The target is a SnoaL-like polyketide cyclase from Kribbella.

Target sequence: MDREEMVRIDDAITDAIGAGDPGAFDALMGPALAADFREGIGRIRSAFPDYAGIVVSRVVEGDRMASQFVYHGTHQGEWLGVPPTGRRVRFVGTSMNRFANGVMVEADVVMDWLEVLKQLGGFPDDEPA

Starting minibinder sequence: SKEKKKLEERYEELKKEAAEVLAKPPFSFKKGLDHVVEYAQSYIKGMFEAHEELSEKDIKQLSNMLRKLKATIDYMRR

Modelled complex:
């Protein structure tokens, strides 16, 4: 599988996330990864229903891809103990992906969740009275 | 104080739960939540160490942080 194919799959996954279309994952991912993404993205979208973003940078070598992504969402549901704030939030993270058999089979995603909670006002020293 | 002791007991329970989720590397979208757990624990510990008695504001801040710590642990478990 060449770089162009891997990038096409990763872009299609990114588009499916933004469209709220977890059914699209089955053609793009191995079954275990698809189930994991449906669960993970579903939970995020329960609090941020407009969760969507782009891949801003990629490095490809062999069957592996490193990506840097930026997503946005509006805080409309409870998230990690923080009631909905209505704030627009920026999500930054990275993923180490592996491809096999024409699909993505591994994605080791790291999200800067502490920064997300700070944007929500979840971790300021001074909470409103 | 009664309020401080109650909050301390809640935190002692959550420390056990935190240790369980931190002992296993998080998978997929849950990576990075370990930093949230560690920050919350450090914040709670610091509040107890800095304040022999807790003001009404301190109690509110600690209660909010304990809630967030619990929610994060619960999410990491699923």
């Amino acid at each position: 599988m060449d770089r162009e194919e891997m990038v096409r799959i990763d872009d299609a996954i990114t588009d499916a996330i933004g469209a709220g279309d977890p059914g699209a994952f089955d053609a793009l991912m191995g079954p275990a990864l698809a189930a994991d993404f449906r669960e993970g993205i579903g939970r995020i979208r329960s609090a941020f229903p407009d969760y969507a973003g782009i891949v801003v940078s990629r490095v490809v070598e062999g069957d592996r891809m490193a990506s840097q992504f930026v997503y946005h969402g509006t805080h409309q549901g409870e998230w990690l103990g923080v009631p909905p704030t209505g704030r627009r939030v920026r999500f930054v993270g990275t993923s180490m992906n592996r491809f096999a058999n024409g699909v993505m089979v591994e994605a080791d995603v790291v999200m800067d969740w502490l920064e997300v909670l700070k944007q929500l006002g979840g971790f300021p020293d001074d909470e409103p009275a | 104080s009664k309020e401080k002791k109650k909050l301390e007991e809640r935190y002692e329970e959550l420390k056990k739960e935190a240790a369980e989720v931190l002992a296993k590397p998080p998978f997929s979208f849950k990576k990075g939540l370990d930093h949230v757990v560690e920050y919350a624990q450090s914040y709670i510990k610091g509040m107890f160490e800095a304040h022999e008695e807790l003001s009404e504001k301190d109690i509110k801040q600690l209660s909010n942080m304990l809630r967030k710590l619990k929610a994060t642990i619960d999410y990491m478990r699923r």

All structures and outcomes here come from computation, so each verdict reflects a predicted interface and not a measured affinity.

## Mutant 1: N64H/R67Y

The starting design is the first reference. In its third helix, Asn64 has no stable partner on the target, while Arg67 hydrogen-bonds to the backbone of target Gly81. N64H/R67Y leaves predicted affinity about the same, and neither mutation is kept.

His64 also finds no partner. Tyr67 rests against target Gly81 and hydrogen-bonds to target Glu78, so the mutant may simply trade one polar contact for another of similar value.

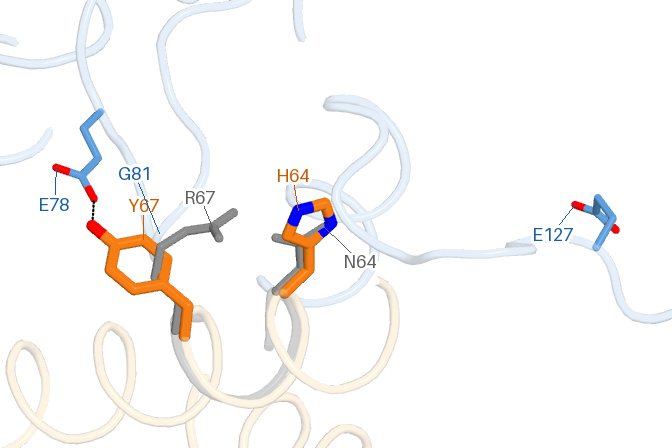
N64H/R67Y near target Glu78, Gly81 and Glu127, with old side chains in gray, new ones in orange and target residues in blue. Only one of the repeated predictions is pictured each time, with dashes for its possible hydrogen bonds; the discussion ignores those that don't recur across predictions.

## Mutant 2: K31L

K31L replaces a binder loop lysine that lies against target Asp108 and Val110, forms a salt bridge with that aspartate, and shares a backbone hydrogen bond with target Met111. Predicted affinity is lower, so Lys31 stays.

Leucine touches target Asp108, Val109 and Val110 but makes neither polar interaction, and binder Phe29 loses its backbone hydrogen bond to target Trp113. The salt bridge probably helps align the loop with the target strand.

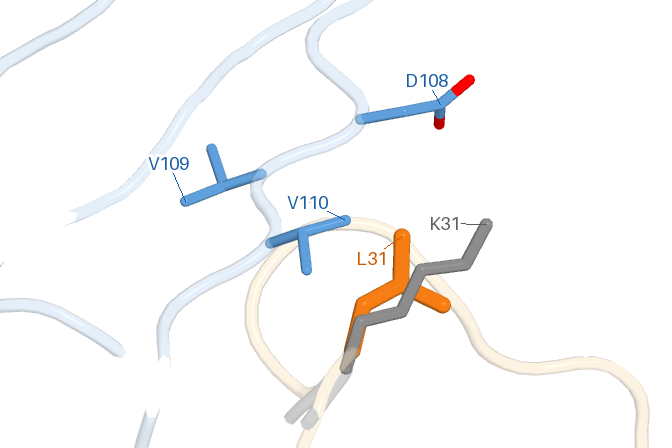
K31L beside target Asp108, Val109 and Val110.

## Mutant 3: F27H/G32V

In the same binder loop, Phe27 contacts target Asp36, and Gly32 grazes target Met111 and Trp113. F27H/G32V is predicted to impair binding severely and is dropped.

The mutant cannot be placed reliably on the target, leaving no new contacts to interpret. The loop may need glycine's small size or backbone freedom, but the effects of the two mutations cannot be separated.

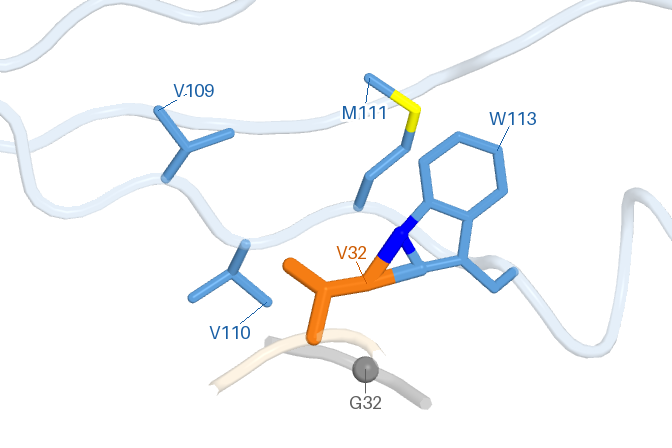
G32V with target Val109, Val110, Met111 and Trp113.

## Mutant 4: K68I

Lys68, in the binder's third helix, lies along target Gly81, Gly122 and Phe123 and hydrogen-bonds to the Gly122 backbone. With K68I, predicted affinity is higher, and this mutant becomes the reference.

Isoleucine gives up the hydrogen bond and sits against target Val82 and Gly122. Elsewhere, binder Leu33 reaches target Leu80 and binder Gln61 reaches target Pro124, while binder Phe27 parts from target Asp36. A compact nonpolar side chain likely suits these largely hydrophobic target loops better than a charged one.

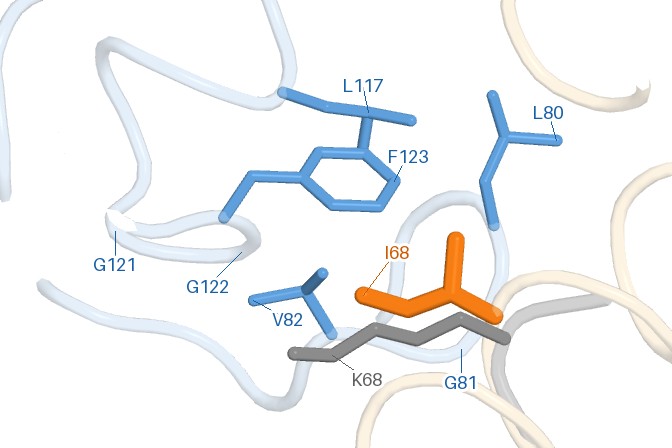
K68I among target Leu80, Gly81, Val82, Gly122 and Phe123.

## Mutant 5: Y75W

Y75W enlarges a ring near the end of the binder's third helix, where tyrosine meets target Arg43, Trp79 and Leu80. Predicted affinity hardly moves, and the reference keeps Tyr75.

Tryptophan holds the same partners and adds target Trp113. Tyrosine may already cover the useful part of this patch.

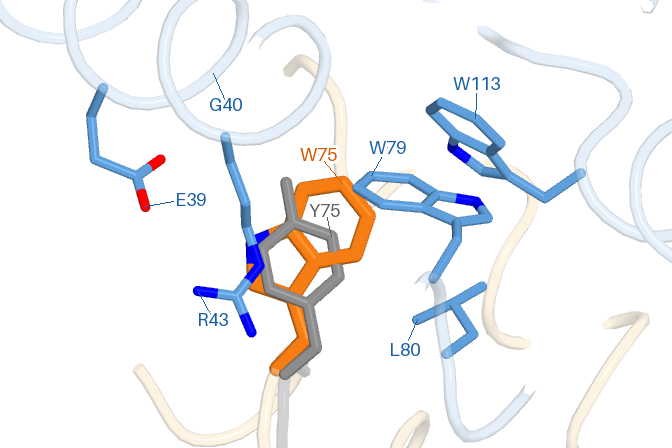
Y75W near target Arg43, Trp79, Leu80 and Trp113.

## Mutant 6: S28L/R78N

Binder Ser28 hydrogen-bonds from the loop to target Asp36, and the binder's C-terminal Arg78 sits against the similarly charged target Arg43. S28L/R78N is predicted to improve binding, and both mutations enter the reference.

Leu28 spreads across target Asp36, Phe37, Ala107 and Val109, bridging a helix and a strand, while Asn78 only brushes target Arg43. Added hydrophobic burial and relief of charge repulsion are both plausible causes, and neither is tested alone.

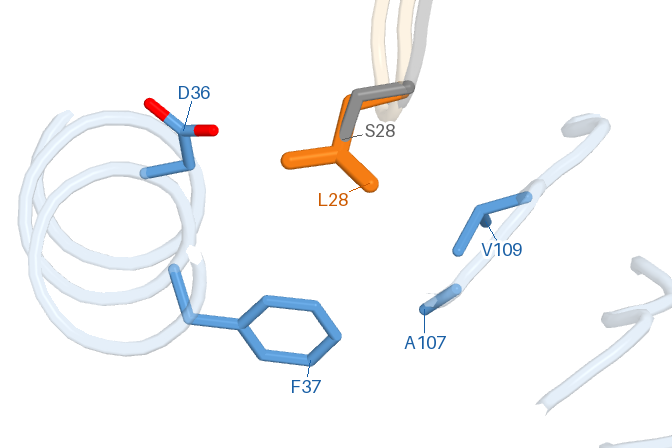
S28L with target Asp36, Phe37, Ala107 and Val109.

## Mutant 7: F29G/H35E

Binder Phe29 nestles among target Phe37, Gly40, Ile41 and Val109, and its backbone hydrogen-bonds to target Trp113. His35, in the binder's second helix, just reaches target Leu114. Predicted affinity is lower for F29G/H35E, so the reference stands.

Gly29 retains only faint contact with target Val109 and Trp113, and binder Leu28 shifts toward target Gly40 and Ile41. Glu35 meets target Leu114 but lies near the negative charge of target Asp112. Losing the ring seems the likelier cost, though this pair alone cannot show it.

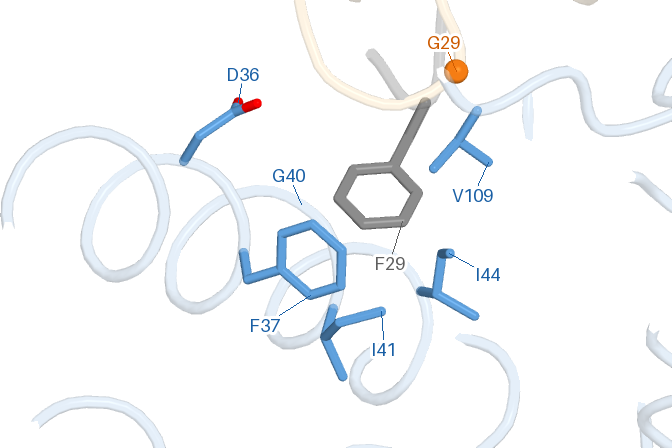
F29G facing target Phe37, Gly40, Ile41 and Val109.

## Mutant 8: F29H

F29H puts a smaller, polar ring where the binder's phenylalanine contacts target Phe37, Gly40, Ile41 and Val109. The mutation is predicted to impair binding and is not kept.

Histidine preserves the backbone hydrogen bond to target Trp113, but of the ring's former partners only Gly40 remains. The site appears to need a large hydrophobic group as well as a well-placed backbone.

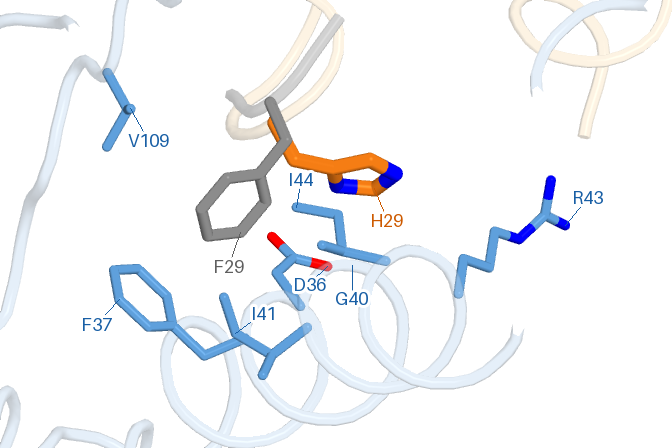
F29H among target Phe37, Gly40, Ile41 and Val109.

## Mutant 9: M65L

Met65, in the binder's third helix, leans on target Phe123. M65L gives higher predicted affinity and is carried forward.

Leucine leans on the same ring, so the contacts do not explain the gain. One possibility is that a less flexible side chain gives up less freedom on binding.

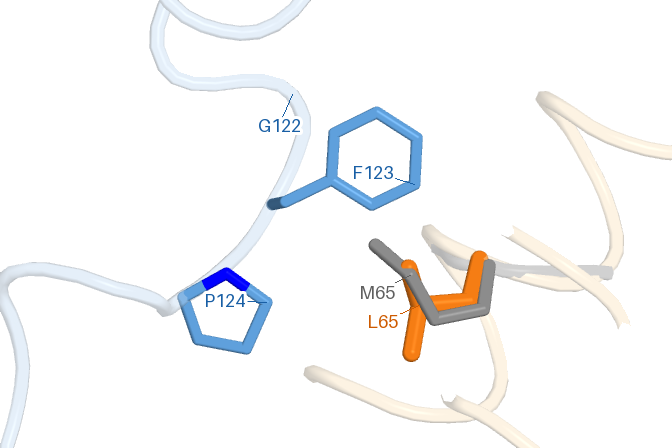
M65L beside target Gly122, Phe123 and Pro124.

## Mutant 10: H35E

H35E now appears alone, replacing the binder histidine that skims target Leu114. There is no appreciable change in predicted affinity, and His35 stays.

Glutamate makes fuller contact with target Leu114, perhaps offset by repulsion from target Asp112. This neutral result points to F29G as the main cost in mutant 7.

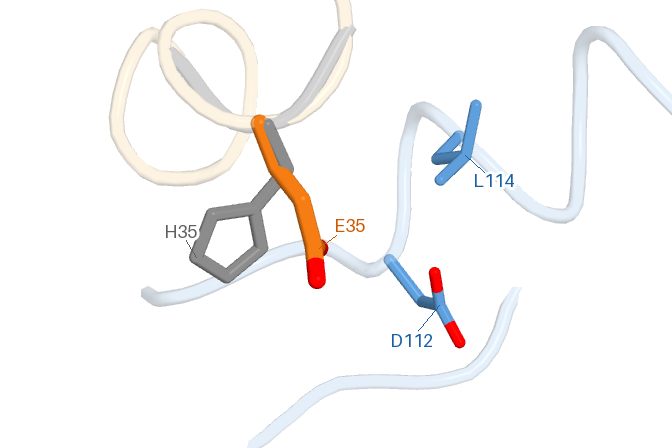
H35E next to target Asp112 and Leu114.

## Mutant 11: A40I

Ala40, in the binder's second helix, touches target Phe123. Predicted affinity is lower with A40I, and alanine is retained.

Isoleucine gains no new partner, and binder Tyr39 loses contact with target Lys118. A side chain that branches so close to the backbone may disturb how the helix sits on the target.

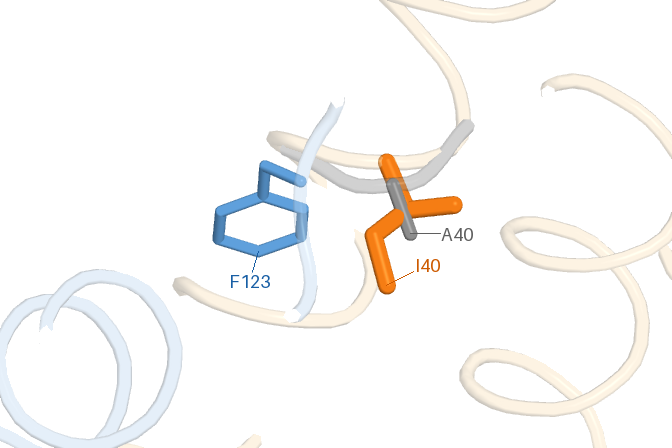
A40I against target Phe123.

## Mutant 12: L33Y/Q61Y

Leu33, in the binder's second helix, contacts target Leu80 and Trp113, while Gln61, in its third, contacts target Pro124. Together, L33Y/Q61Y are predicted to impair binding, and both are discarded.

Tyr33 adds target Trp79, and Tyr61 adds target Phe123 and Asp125. However, binder Leu28 shifts, and binder Phe29 loses its contact with target Phe37 and its backbone hydrogen bond to target Trp113. The extra bulk may unseat the loop, though either tyrosine could be responsible.

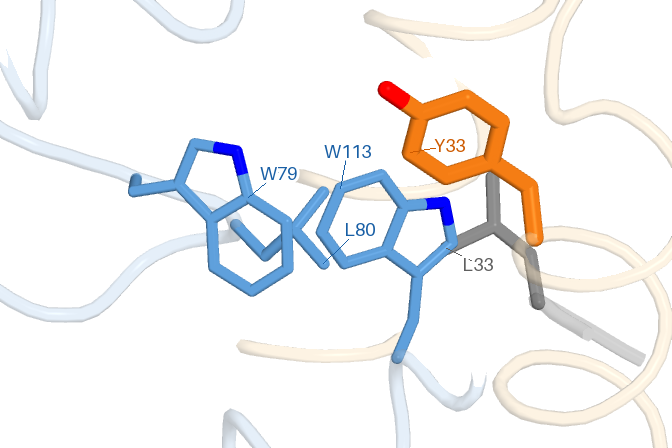
L33Y with target Trp79, Leu80 and Trp113.

## Mutant 13: K31L/K57A

K31L/K57A replaces binder Lys31, the salt-bridge partner of target Asp108, along with Lys57, a binder third-helix residue with no lasting target contact. Predicted affinity is lower, and the reference keeps both lysines.

Ala57 stays clear of the target. Leu31 lies along the target strand without the salt bridge, and the loop's backbone hydrogen bonds to target Met111 and Trp113 disappear. The resemblance to mutant 2 suggests that K31L accounts for the loss.

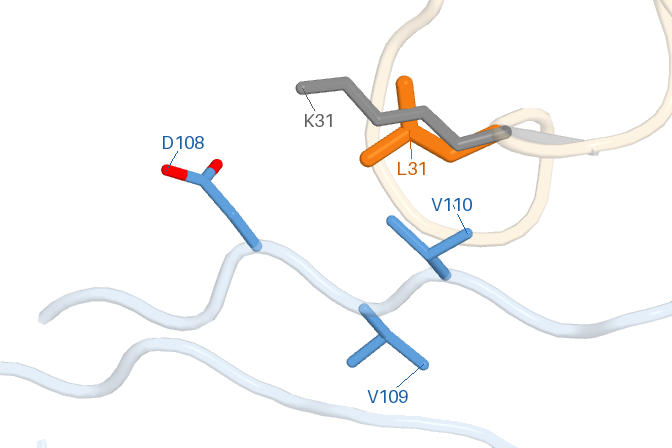
K31L along target Asp108, Val109 and Val110.

## Mutant 14: F27G

F27G removes the side chain of binder Phe27, which in the current reference again touches target Asp36. The mutation is predicted to improve binding and joins the reference.

Glycine makes no consistent target contact, so the cause is not evident from the contacts. A phenyl ring is a poor partner for a carboxylate, and a more flexible backbone might help the neighboring binder Leu28 and Phe29 settle.

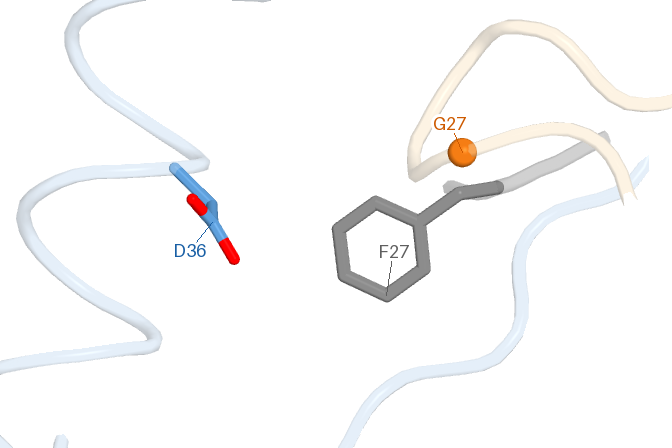
F27G near target Asp36.

## Mutant 15: A40D

A40D introduces a charge at binder Ala40, which now only grazes target Phe123. Predicted affinity is essentially unchanged, and the mutation is not adopted.

Aspartate contacts that ring more fully, while binder Leu33 loses target Leu80 and binder Tyr43 loses a hydrogen bond to the backbone of target Pro124. Since aspartate is tolerated and isoleucine is not, shape may matter more here than polarity.

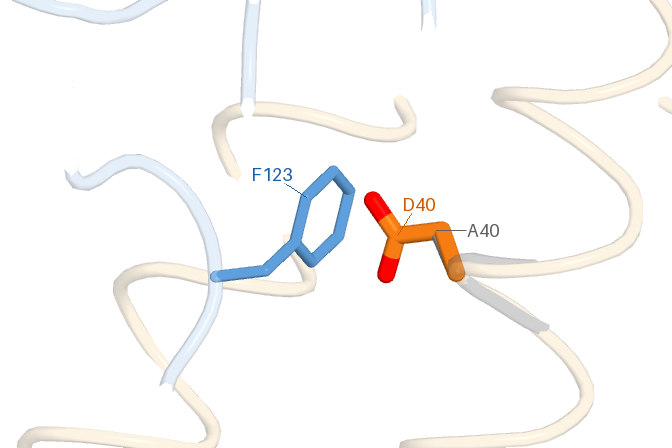
A40D beside target Phe123.

## Mutant 16: F29E

F29E places a carboxylate where the binder's phenyl ring meets target Phe37, Gly40, Ile41 and Val109. Predicted affinity is far lower, and Phe29 remains.

Glutamate keeps only the contact with target Gly40 and the backbone hydrogen bond to target Trp113. Binder Tyr43 also loses its hold on target Asp126 and Pro128. Putting a charge in a nonpolar site probably adds to the cost of lost packing, which would explain a larger drop than with histidine or glycine.

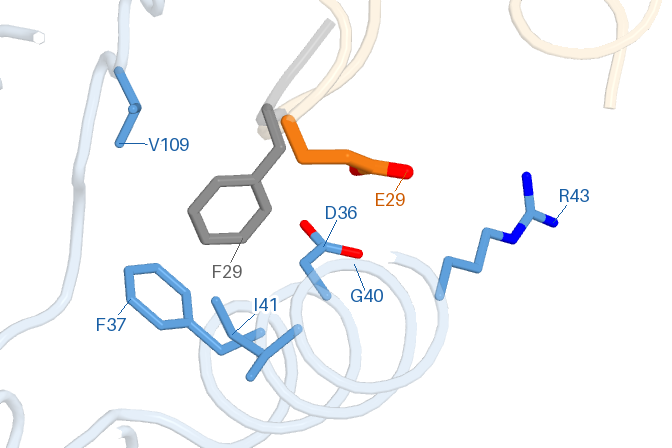
F29E facing target Phe37, Gly40, Ile41 and Val109.

## Mutant 17: T72W

Thr72, in the binder's third helix, makes only glancing contact with target Leu80. T72W is predicted to impair binding greatly and is set aside.

Tryptophan reaches target Leu80, Trp113 and Leu117, but binder Lys31, Val36 and Tyr39 lose their packing against target Asp108, Leu117 and Lys118, respectively. The large ring likely acts as a wedge, gaining its own contacts at the expense of the surrounding fit.

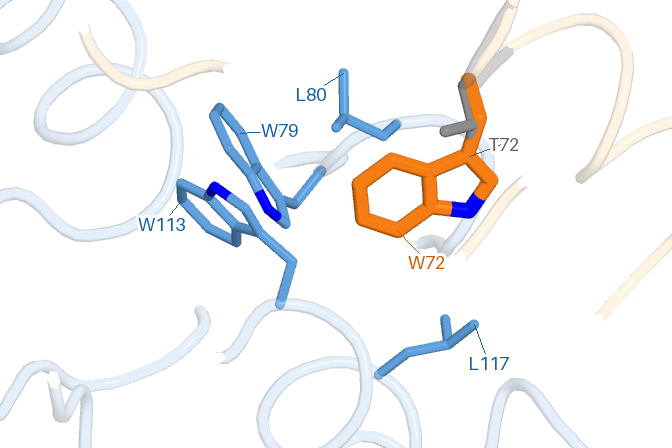
T72W among target Trp79, Leu80, Trp113 and Leu117.

## Mutant 18: G46M

G46M adds a side chain in the binder's second helix, where glycine scarcely reaches target Pro128. Predicted binding stays level, and the reference is unchanged.

Methionine finds no stable partner, and binder Tyr43 loses its hydrogen bond to the backbone of target Pro124. The position seems peripheral to the interface.

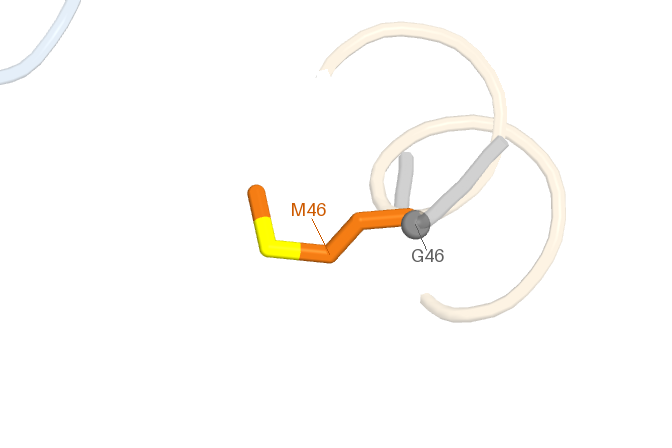
G46M, with no target residue close enough to be drawn.

## Mutant 19: L33I

L33I moves the branch point of the binder leucine that rests on target Leu80 and Trp113. The mutant roughly matches the reference in predicted affinity, so Leu33 is kept.

Isoleucine holds both partners. Binder Phe29 loses its backbone hydrogen bond to target Trp113, binder Tyr43 trades target Pro128 for Phe123, and binder Ile68 gains target Gly81. These shifts may cancel out.

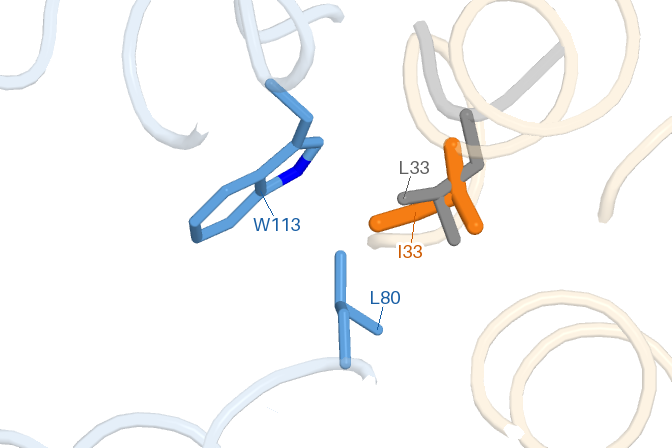
L33I against target Leu80 and Trp113.

## The final design and what the target favors

The best design carries F27G/S28L/M65L/K68I/R78N. Its predicted affinity is far higher than that of the start, and its interface is modelled with confidence.

Final sequence: SKEKKKLEERYEELKKEAAEVLAKPPGLFKKGLDHVVEYAQSYIKGMFEAHEELSEKDIKQLSNLLRILKATIDYMRN

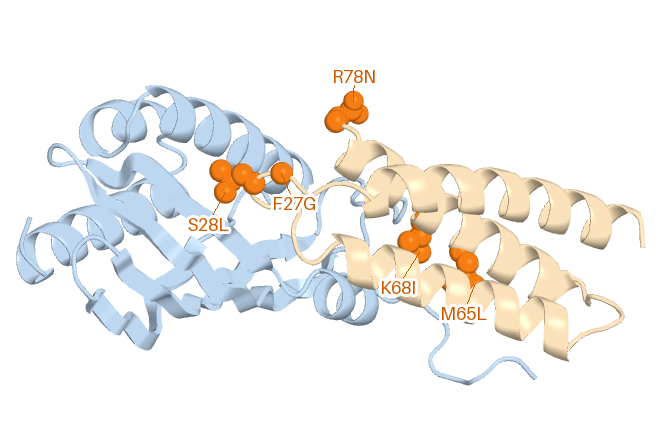
The final complex, with the target in pale blue, the binder in pale orange and side chains that differ from the start as orange spheres.

The predictions favor a binder loop that combines hydrophobic packing with polar anchoring. Binder position 29 needs a large nonpolar side chain such as phenylalanine against target Phe37, Gly40, Ile41 and Val109. Position 31 is best left as lysine, pairing with target Asp108 while its backbone bonds to target Met111. Glycine is preferred to phenylalanine at binder position 27, and leucine at 28 is favored together with a neutral asparagine at 78.

On the binder's helices, the predictions favor medium-sized aliphatic side chains: leucine or isoleucine at 33 against target Leu80 and Trp113, leucine at 65 against target Phe123, and isoleucine at 68 against target Val82. Tyrosine and tryptophan serve about equally at 75, beside target Trp79. Binder Val36 and Tyr39 cover the target helix around Leu114, and binder Tyr43 holds the target's C-terminal tail, though none of these is varied.

The changes to avoid, by these predictions, are shrinking binder Phe29 or making it polar or charged, swapping Lys31 for a hydrophobic residue, and adding bulk as in A40I or T72W. The pairs F27H/G32V and L33Y/Q61Y are also disfavored. A larger side chain that touches more of the target is no gain if it displaces the contacts already there.